# A helical minibinder against a Clostridium phage protein

The target was a DNA-binding phage protein from Clostridium, or possibly one domain of it.

Target sequence: MINRKLKSLRAKHGDTQKDLADFLGVRVSTFNFKENGKTDFTLNEAYKISQKYNSTIEEIFFAKHDVKVTTGTA

Starting binder, 88 residues: SLPPSASPLERGRDRALRRLQRAAAERLEEARRLLESGVSGHEERVRLLLEEAGALVGVVHRAAPDDAVTLGLVRAYREVKALARAAQ

In silico complex, binder last:
């Protein structure tokens, strides 16, 4: 599962994958796998990213904007 | 559950854990409510709620496997999945 929200936030802030990999203390290849949904971020990693971008783990990693959550009839 | 001497980083991570636990609980509560209402037509919504709850439960379980709220969520997730399966 590709994390499109994280990619968008990273690009908006001018950060490369290497910048975030360094920030998290992982190799850039590891970050690439996590951002592209091949492996999961840990809670600590997700929290650090959410703080860096002044957002929440929910908004970045568990967004309700796709088929994951559909609002039923009102 | 954190000691009073916990660092700001530790407290922030604990708050994030509790928010994710609440997010999972809300989804499970809604899915259970829909299933127990006896009203048909909510199958897709229940499926999506359980998919999201499962992802959230997985994250919180890996982060805090011995936390009482987390363990309750794992149990609740299994119960609601069983309820959904029985409703089909």
């Amino acid at each position: 599962m590709i994390n499109r929200k994280l990619k968008s936030l990273r690009a908006k802030h001018g950060d490369t994958q290497k910048d975030l990999a360094d920030f998290l203390g992982v190799r850039v290849s590891t970050f690439n796998f996590k951002e592209n949904g091949k492996t999961d971020f840990t809670l600590n990693e997700a929290y650090k990213i959410s703080q860096k971008y002044n957002s929440t783990i929910e908004e970045i990693f568990f967004a309700k904007h796709d088929v994951k959550v559909t609002t039923g009839t009102a | 559950s954190l000691p009073p001497s916990a660092s700001p980083l530790e407290r922030g991570r604990d708050r994030a854990l509790r928010r994710l636990q609440r997010a999972a609980a809300e989804r499970l509560e809604e899915a259970r409510r829909l299933l127990e209402s006896g009203v048909s037509g909510h199958e897709e919504r229940v499926r999506l709620l359980l998919e999201e709850a499962g992802a959230l439960v997985g994250v919180v379980h890996r982060a805090a496997p011995d936390d009482a709220v987390t363990l309750g969520l794992v149990r609740a997730y299994r119960e609601v999945k069983a309820l959904a399966r029985a409703a089909q």

The target's site combined a helical surface, including Leu43, Asn44, Tyr47, Ile57, Glu58 and Phe62, with loops at Asp40 to Thr42 and His65 to Thr70. In the starting design, the binder's first helix lay across the helical surface, while its second helix reached from target Asp40 past Phe62 to Val67 and Val69. All structures and binding outcomes here were computed, not measured.

## The helical surface around Glu58 and Tyr47

L56Y, in the binder's second helix, increased predicted affinity over the start. Leucine had rested against target Phe62; tyrosine kept that contact and also reached Glu58 as the binder shifted its pose. The larger ring probably covered this surface more fully. The edit was carried forward.

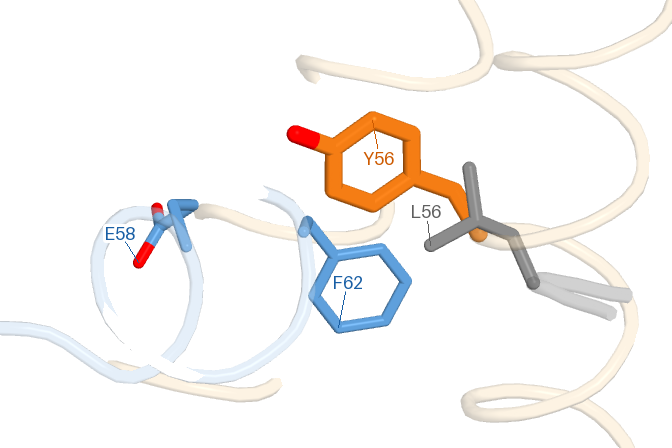
L56Y beside target Glu58 and Phe62, with the old side chain in gray, the new one in orange and target residues in blue. Here and below, any dashes link polar atoms that lie close in one sampled model; the description keeps to bonds found in a majority of the models.

With R19G, in the first helix, predicted affinity decreased relative to the best design so far. Binder Arg19 had formed a salt bridge with target Glu58, whereas glycine made no lasting contact. The lost charge pair was a likely cause, perhaps compounded by glycine's tendency to loosen helices. Arg19 stayed.

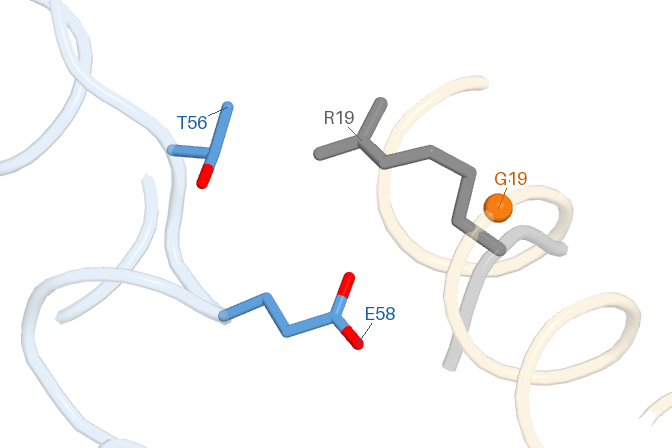
R19G with target Thr56 and Glu58.

The double edit R13H/A55Y decreased predicted affinity sharply. Binder Arg13 had touched target Leu43 and hydrogen-bonded to Asn44, while Ala55, in the second helix, sat against target Phe62. The edited binder could not be placed reliably, so its contacts were unknown. Histidine may have fitted poorly, or tyrosine may have crowded a space suited to alanine, but the effects could not be separated. Neither edit was kept.

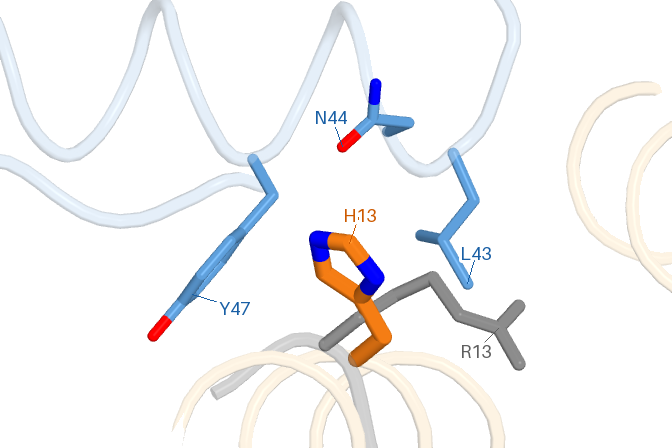
R13H with target Leu43, Asn44 and Tyr47.

L9V, near the beginning of the first helix, decreased predicted affinity. Both leucine and valine contacted target Tyr47, but the pose moved. Binder Arg13 gained contact with Tyr47 and Arg19 settled against Glu58, while binder Tyr56 lost its contact with Glu58. These mixed changes did not clearly explain the decrease. Leu9 was retained.

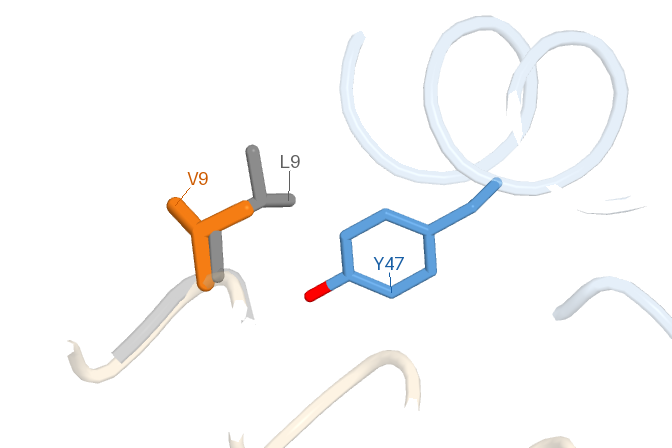
L9V beside target Tyr47, with the old binder laid onto the new pose.

R13I increased predicted affinity. Isoleucine gave up arginine's hydrogen bond to target Asn44, yet nestled against Leu43, Asn44 and Tyr47, and binder Arg19 gained packing against target Glu58. A compact hydrophobic side chain apparently suited the surface between a leucine and an aromatic ring better than a long, charged one. R13I joined L56Y in the best design so far.

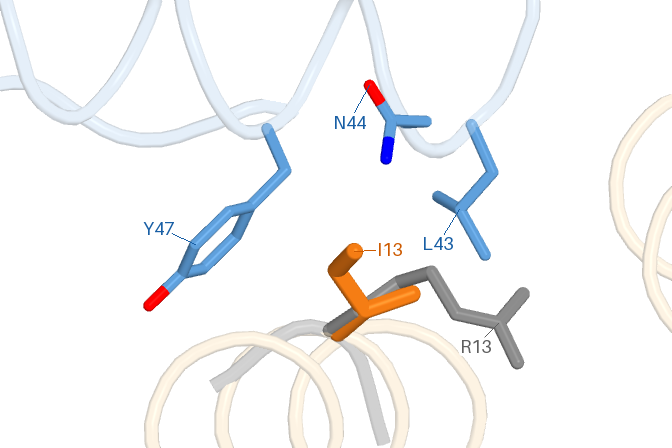
R13I among target Leu43, Asn44 and Tyr47.

## The His65 loop and the Tyr47 edge

R45Q/E52S, both in the second helix, brought an increase in predicted affinity. In the best design so far, neither Arg45 nor Glu52 had engaged the target steadily. Now Gln45 hydrogen-bonded to the backbone of target Lys68, and Ser52 bonded to the backbone of His65 while touching His65 and Val67.

The pose shifted, and the first helix also engaged this loop: binder Arg27 bonded to the His65 backbone, and binder Glu30 touched Val69 and bonded to Thr70. Loops often leave backbone groups free for polar partners, which may explain the gain, though neither edit could be credited alone. Both were carried forward.

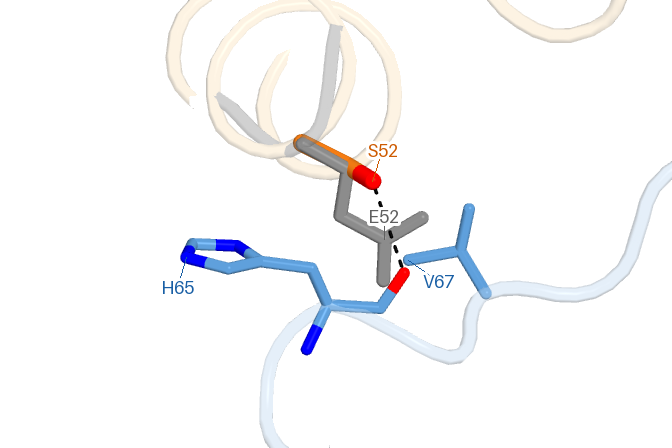
E52S beside target His65 and Val67, with the old binder laid onto the new pose.

G12Y, in the first helix, caused a large decrease in predicted affinity. Glycine had only grazed target Tyr47. Tyrosine lay against that ring and hydrogen-bonded to target Gln51, and binder Leu20 gained contact with target Phe62. The added contacts did not explain the result; possibly the absence of a side chain had allowed the helix to sit more comfortably by Tyr47. Gly12 stayed.

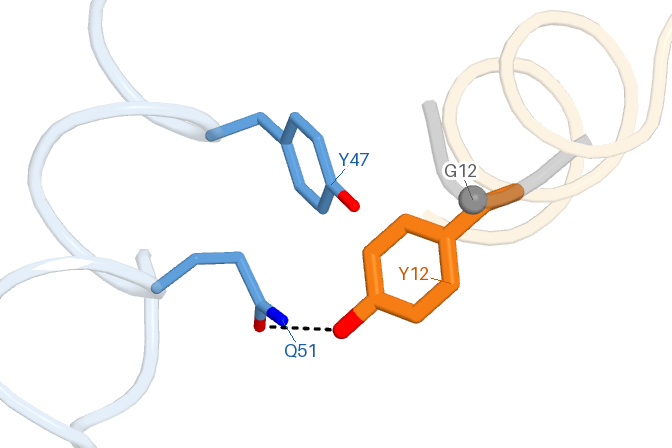
G12Y with target Tyr47 and Gln51.

With G12V/S52L, predicted affinity decreased steeply. Val12 contacted target Tyr47 more fully than glycine had. Leu52 touched target Phe62 and His65, but lacked serine's backbone hydrogen bond and its contact with Val67. Binder Arg27 also let go of the His65 backbone and Val67, and binder Glu30 of Val69. A looser hold on the loop, bulk at position 12, or both could have been responsible. The pair was dropped.

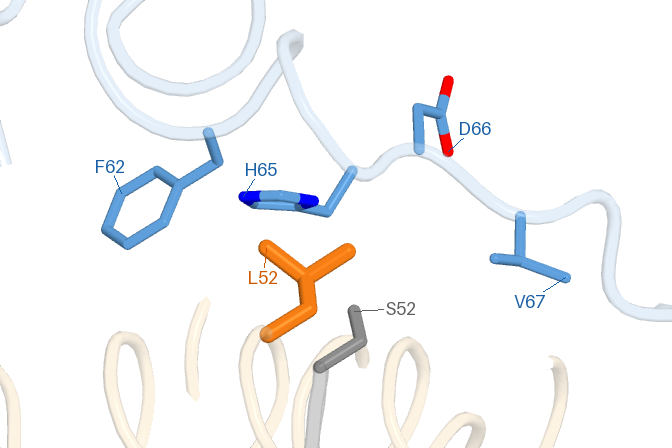
S52L with target Phe62, His65, Asp66 and Val67.

## The second helix, between Asp40 and His65

R62Q left predicted affinity about the same. Binder Arg62 had lain against target Asp40 and formed a salt bridge with it, while glutamine merely brushed Thr42 and Leu43. This charge pair seemed to contribute little, as can happen when water competes for both partners. The best design so far kept Arg62.

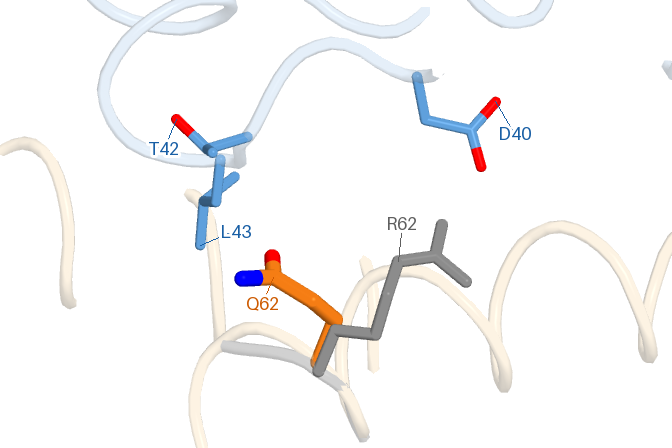
R62Q near target Asp40, Thr42 and Leu43.

S52T decreased predicted affinity. Threonine preserved serine's hydrogen bond and packing with target His65 but lost contact with Val67. Binder Arg27 again released His65 and Val67, and binder Arg33 lost a hydrogen bond to target Thr70. Even one extra methyl group apparently disturbed the loop's fit, consistent with the similar losses in the design containing Leu52. Serine remained.

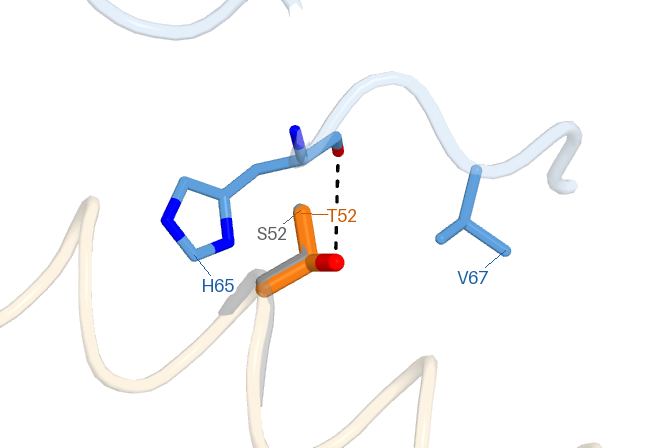
S52T beside target His65 and Val67.

The edit V59F increased predicted affinity. Valine had contacted target Phe62, whereas phenylalanine spanned both Phe62 and Leu43. The ring plausibly filled the space between these hydrophobic side chains and shielded more of their surface from water. This became the best design so far.

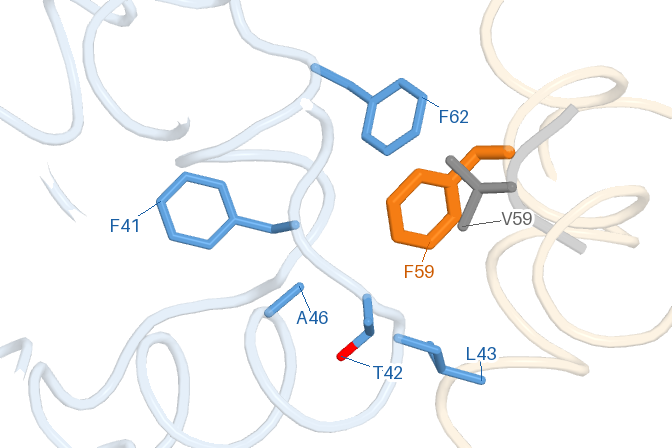
V59F with target Phe41, Thr42, Leu43, Ala46 and Phe62.

## The ends of the interface

E26L, in the first helix, made no appreciable difference to predicted affinity. Glutamate had skimmed target Val69, and leucine made only glancing contact with Val69 and Thr71. The position was probably too peripheral for a hydrophobic side chain to bury much surface. The edit was not kept.

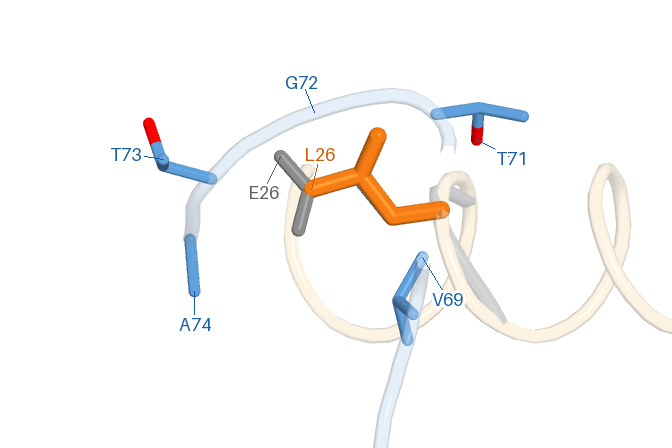
E26L near target Val69 and Thr71 to Ala74.

After A63S, in the second helix, predicted affinity was essentially unchanged. Serine touched target Leu43 just as alanine had, and binder Arg19 picked up contact with target Thr56. Either small side chain seemed to fit, with no evident benefit from the hydroxyl. Ala63 stayed.

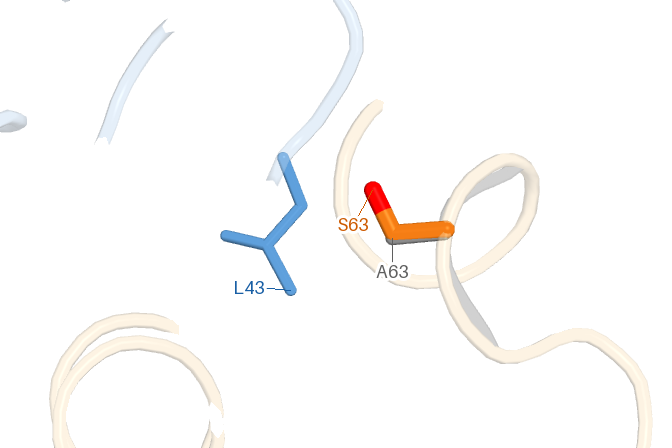
A63S beside target Leu43.

L9K held predicted affinity roughly level. Lysine lost leucine's contact with target Tyr47 and placed its positive charge near target Lys48, while binder Ile13 lost contact with Asn44. The contacts did not explain this tolerance, although a flexible lysine can turn its charge toward water. Since valine had kept the Tyr47 contact and fared worse in an earlier design, that contact alone did not appear to govern position 9. Leu9 was retained.

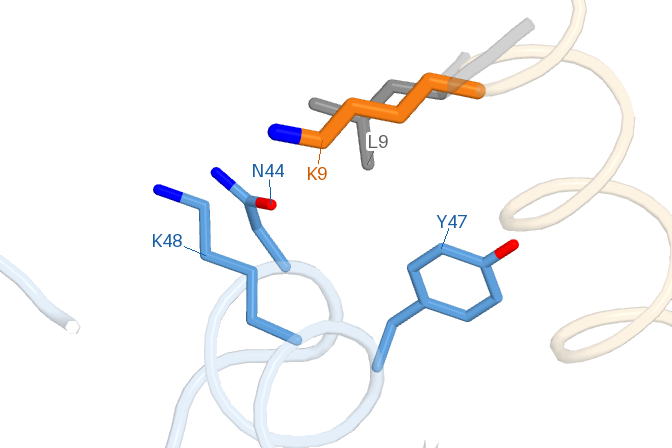
L9K with target Asn44, Tyr47 and Lys48.

## Beside Ile57 and His65

With L20V, in the first helix, predicted affinity stayed about the same. Leucine had touched target Ile57, Glu58 and Phe62, while the shorter valine reached only Ile57. Binder Phe59 gained contacts with target Ala46 and Ile57, which may have compensated. The edit was not carried forward.

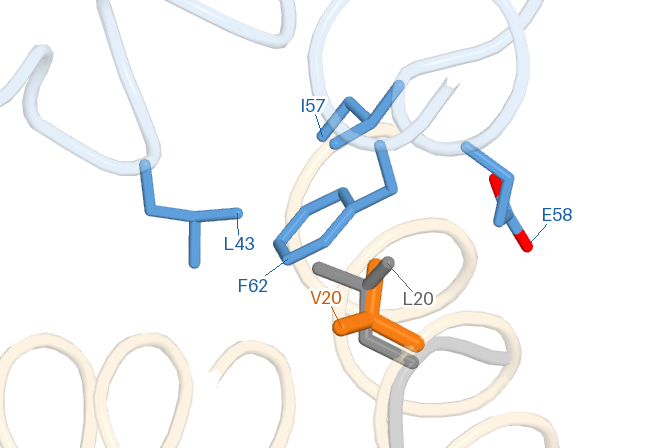
L20V with target Leu43, Ile57, Glu58 and Phe62.

E51F, in the second helix, produced no clear change in predicted affinity. Phenylalanine rested against target His65, which glutamate had scarcely reached, and binder Arg19 gained contact with target Thr56. The ring may have remained too exposed for its new contact to help. Glu51 stayed.

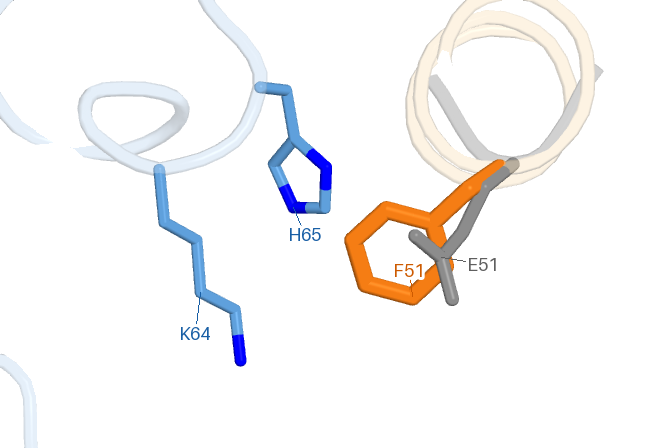
E51F beside target Lys64 and His65.

## The whole interface

The best design overall carried R13I/R45Q/E52S/L56Y/V59F. Its predicted affinity showed a large increase over the start, and its interface was modelled with confidence.

Final sequence: SLPPSASPLERGIDRALRRLQRAAAERLEEARRLLESGVSGHEEQVRLLLESAGAYVGFVHRAAPDDAVTLGLVRAYREVKALARAAQ

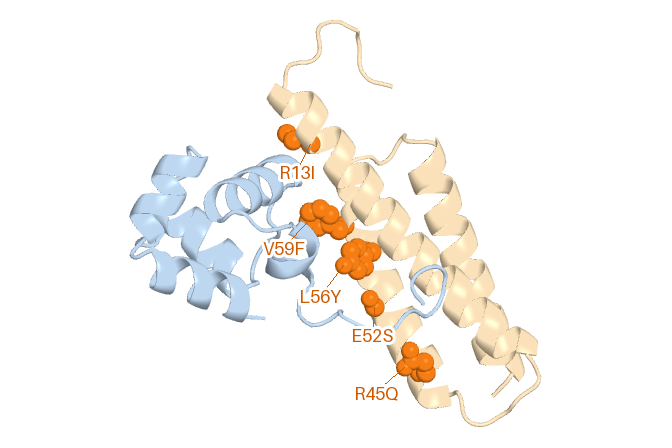
The whole final complex, with the target in pale blue, the binder in pale orange and side chains that differ from the start as orange spheres.

On the target's helical surface, the predictions favored hydrophobic and aromatic coverage: binder Ile13 against Leu43 and Tyr47, binder Phe59 between Leu43 and Phe62, and binder Tyr56 over Glu58 and Phe62. They also favored keeping binder Arg19 as the charge partner of target Glu58. Along the target's His65 to Thr70 loop, they favored polar side chains, with binder Gln45 and a small Ser52 bonding to the backbone, accompanied by hydrogen bonds from Arg27, Glu30 and Arg33.

Binder positions 20, 26, 51, 62 and 63 tolerated the replacements tried without predicted gain, and position 9 accepted lysine but not valine. The predictions disfavored bulk in place of Gly12, enlarging Ser52, removing the Arg19 side chain and combining His13 with Tyr55. Larger side chains were favored at positions 56 and 59, over target Phe62, while the closely fitted loop appeared to need a small hydrogen-bonding partner at position 52.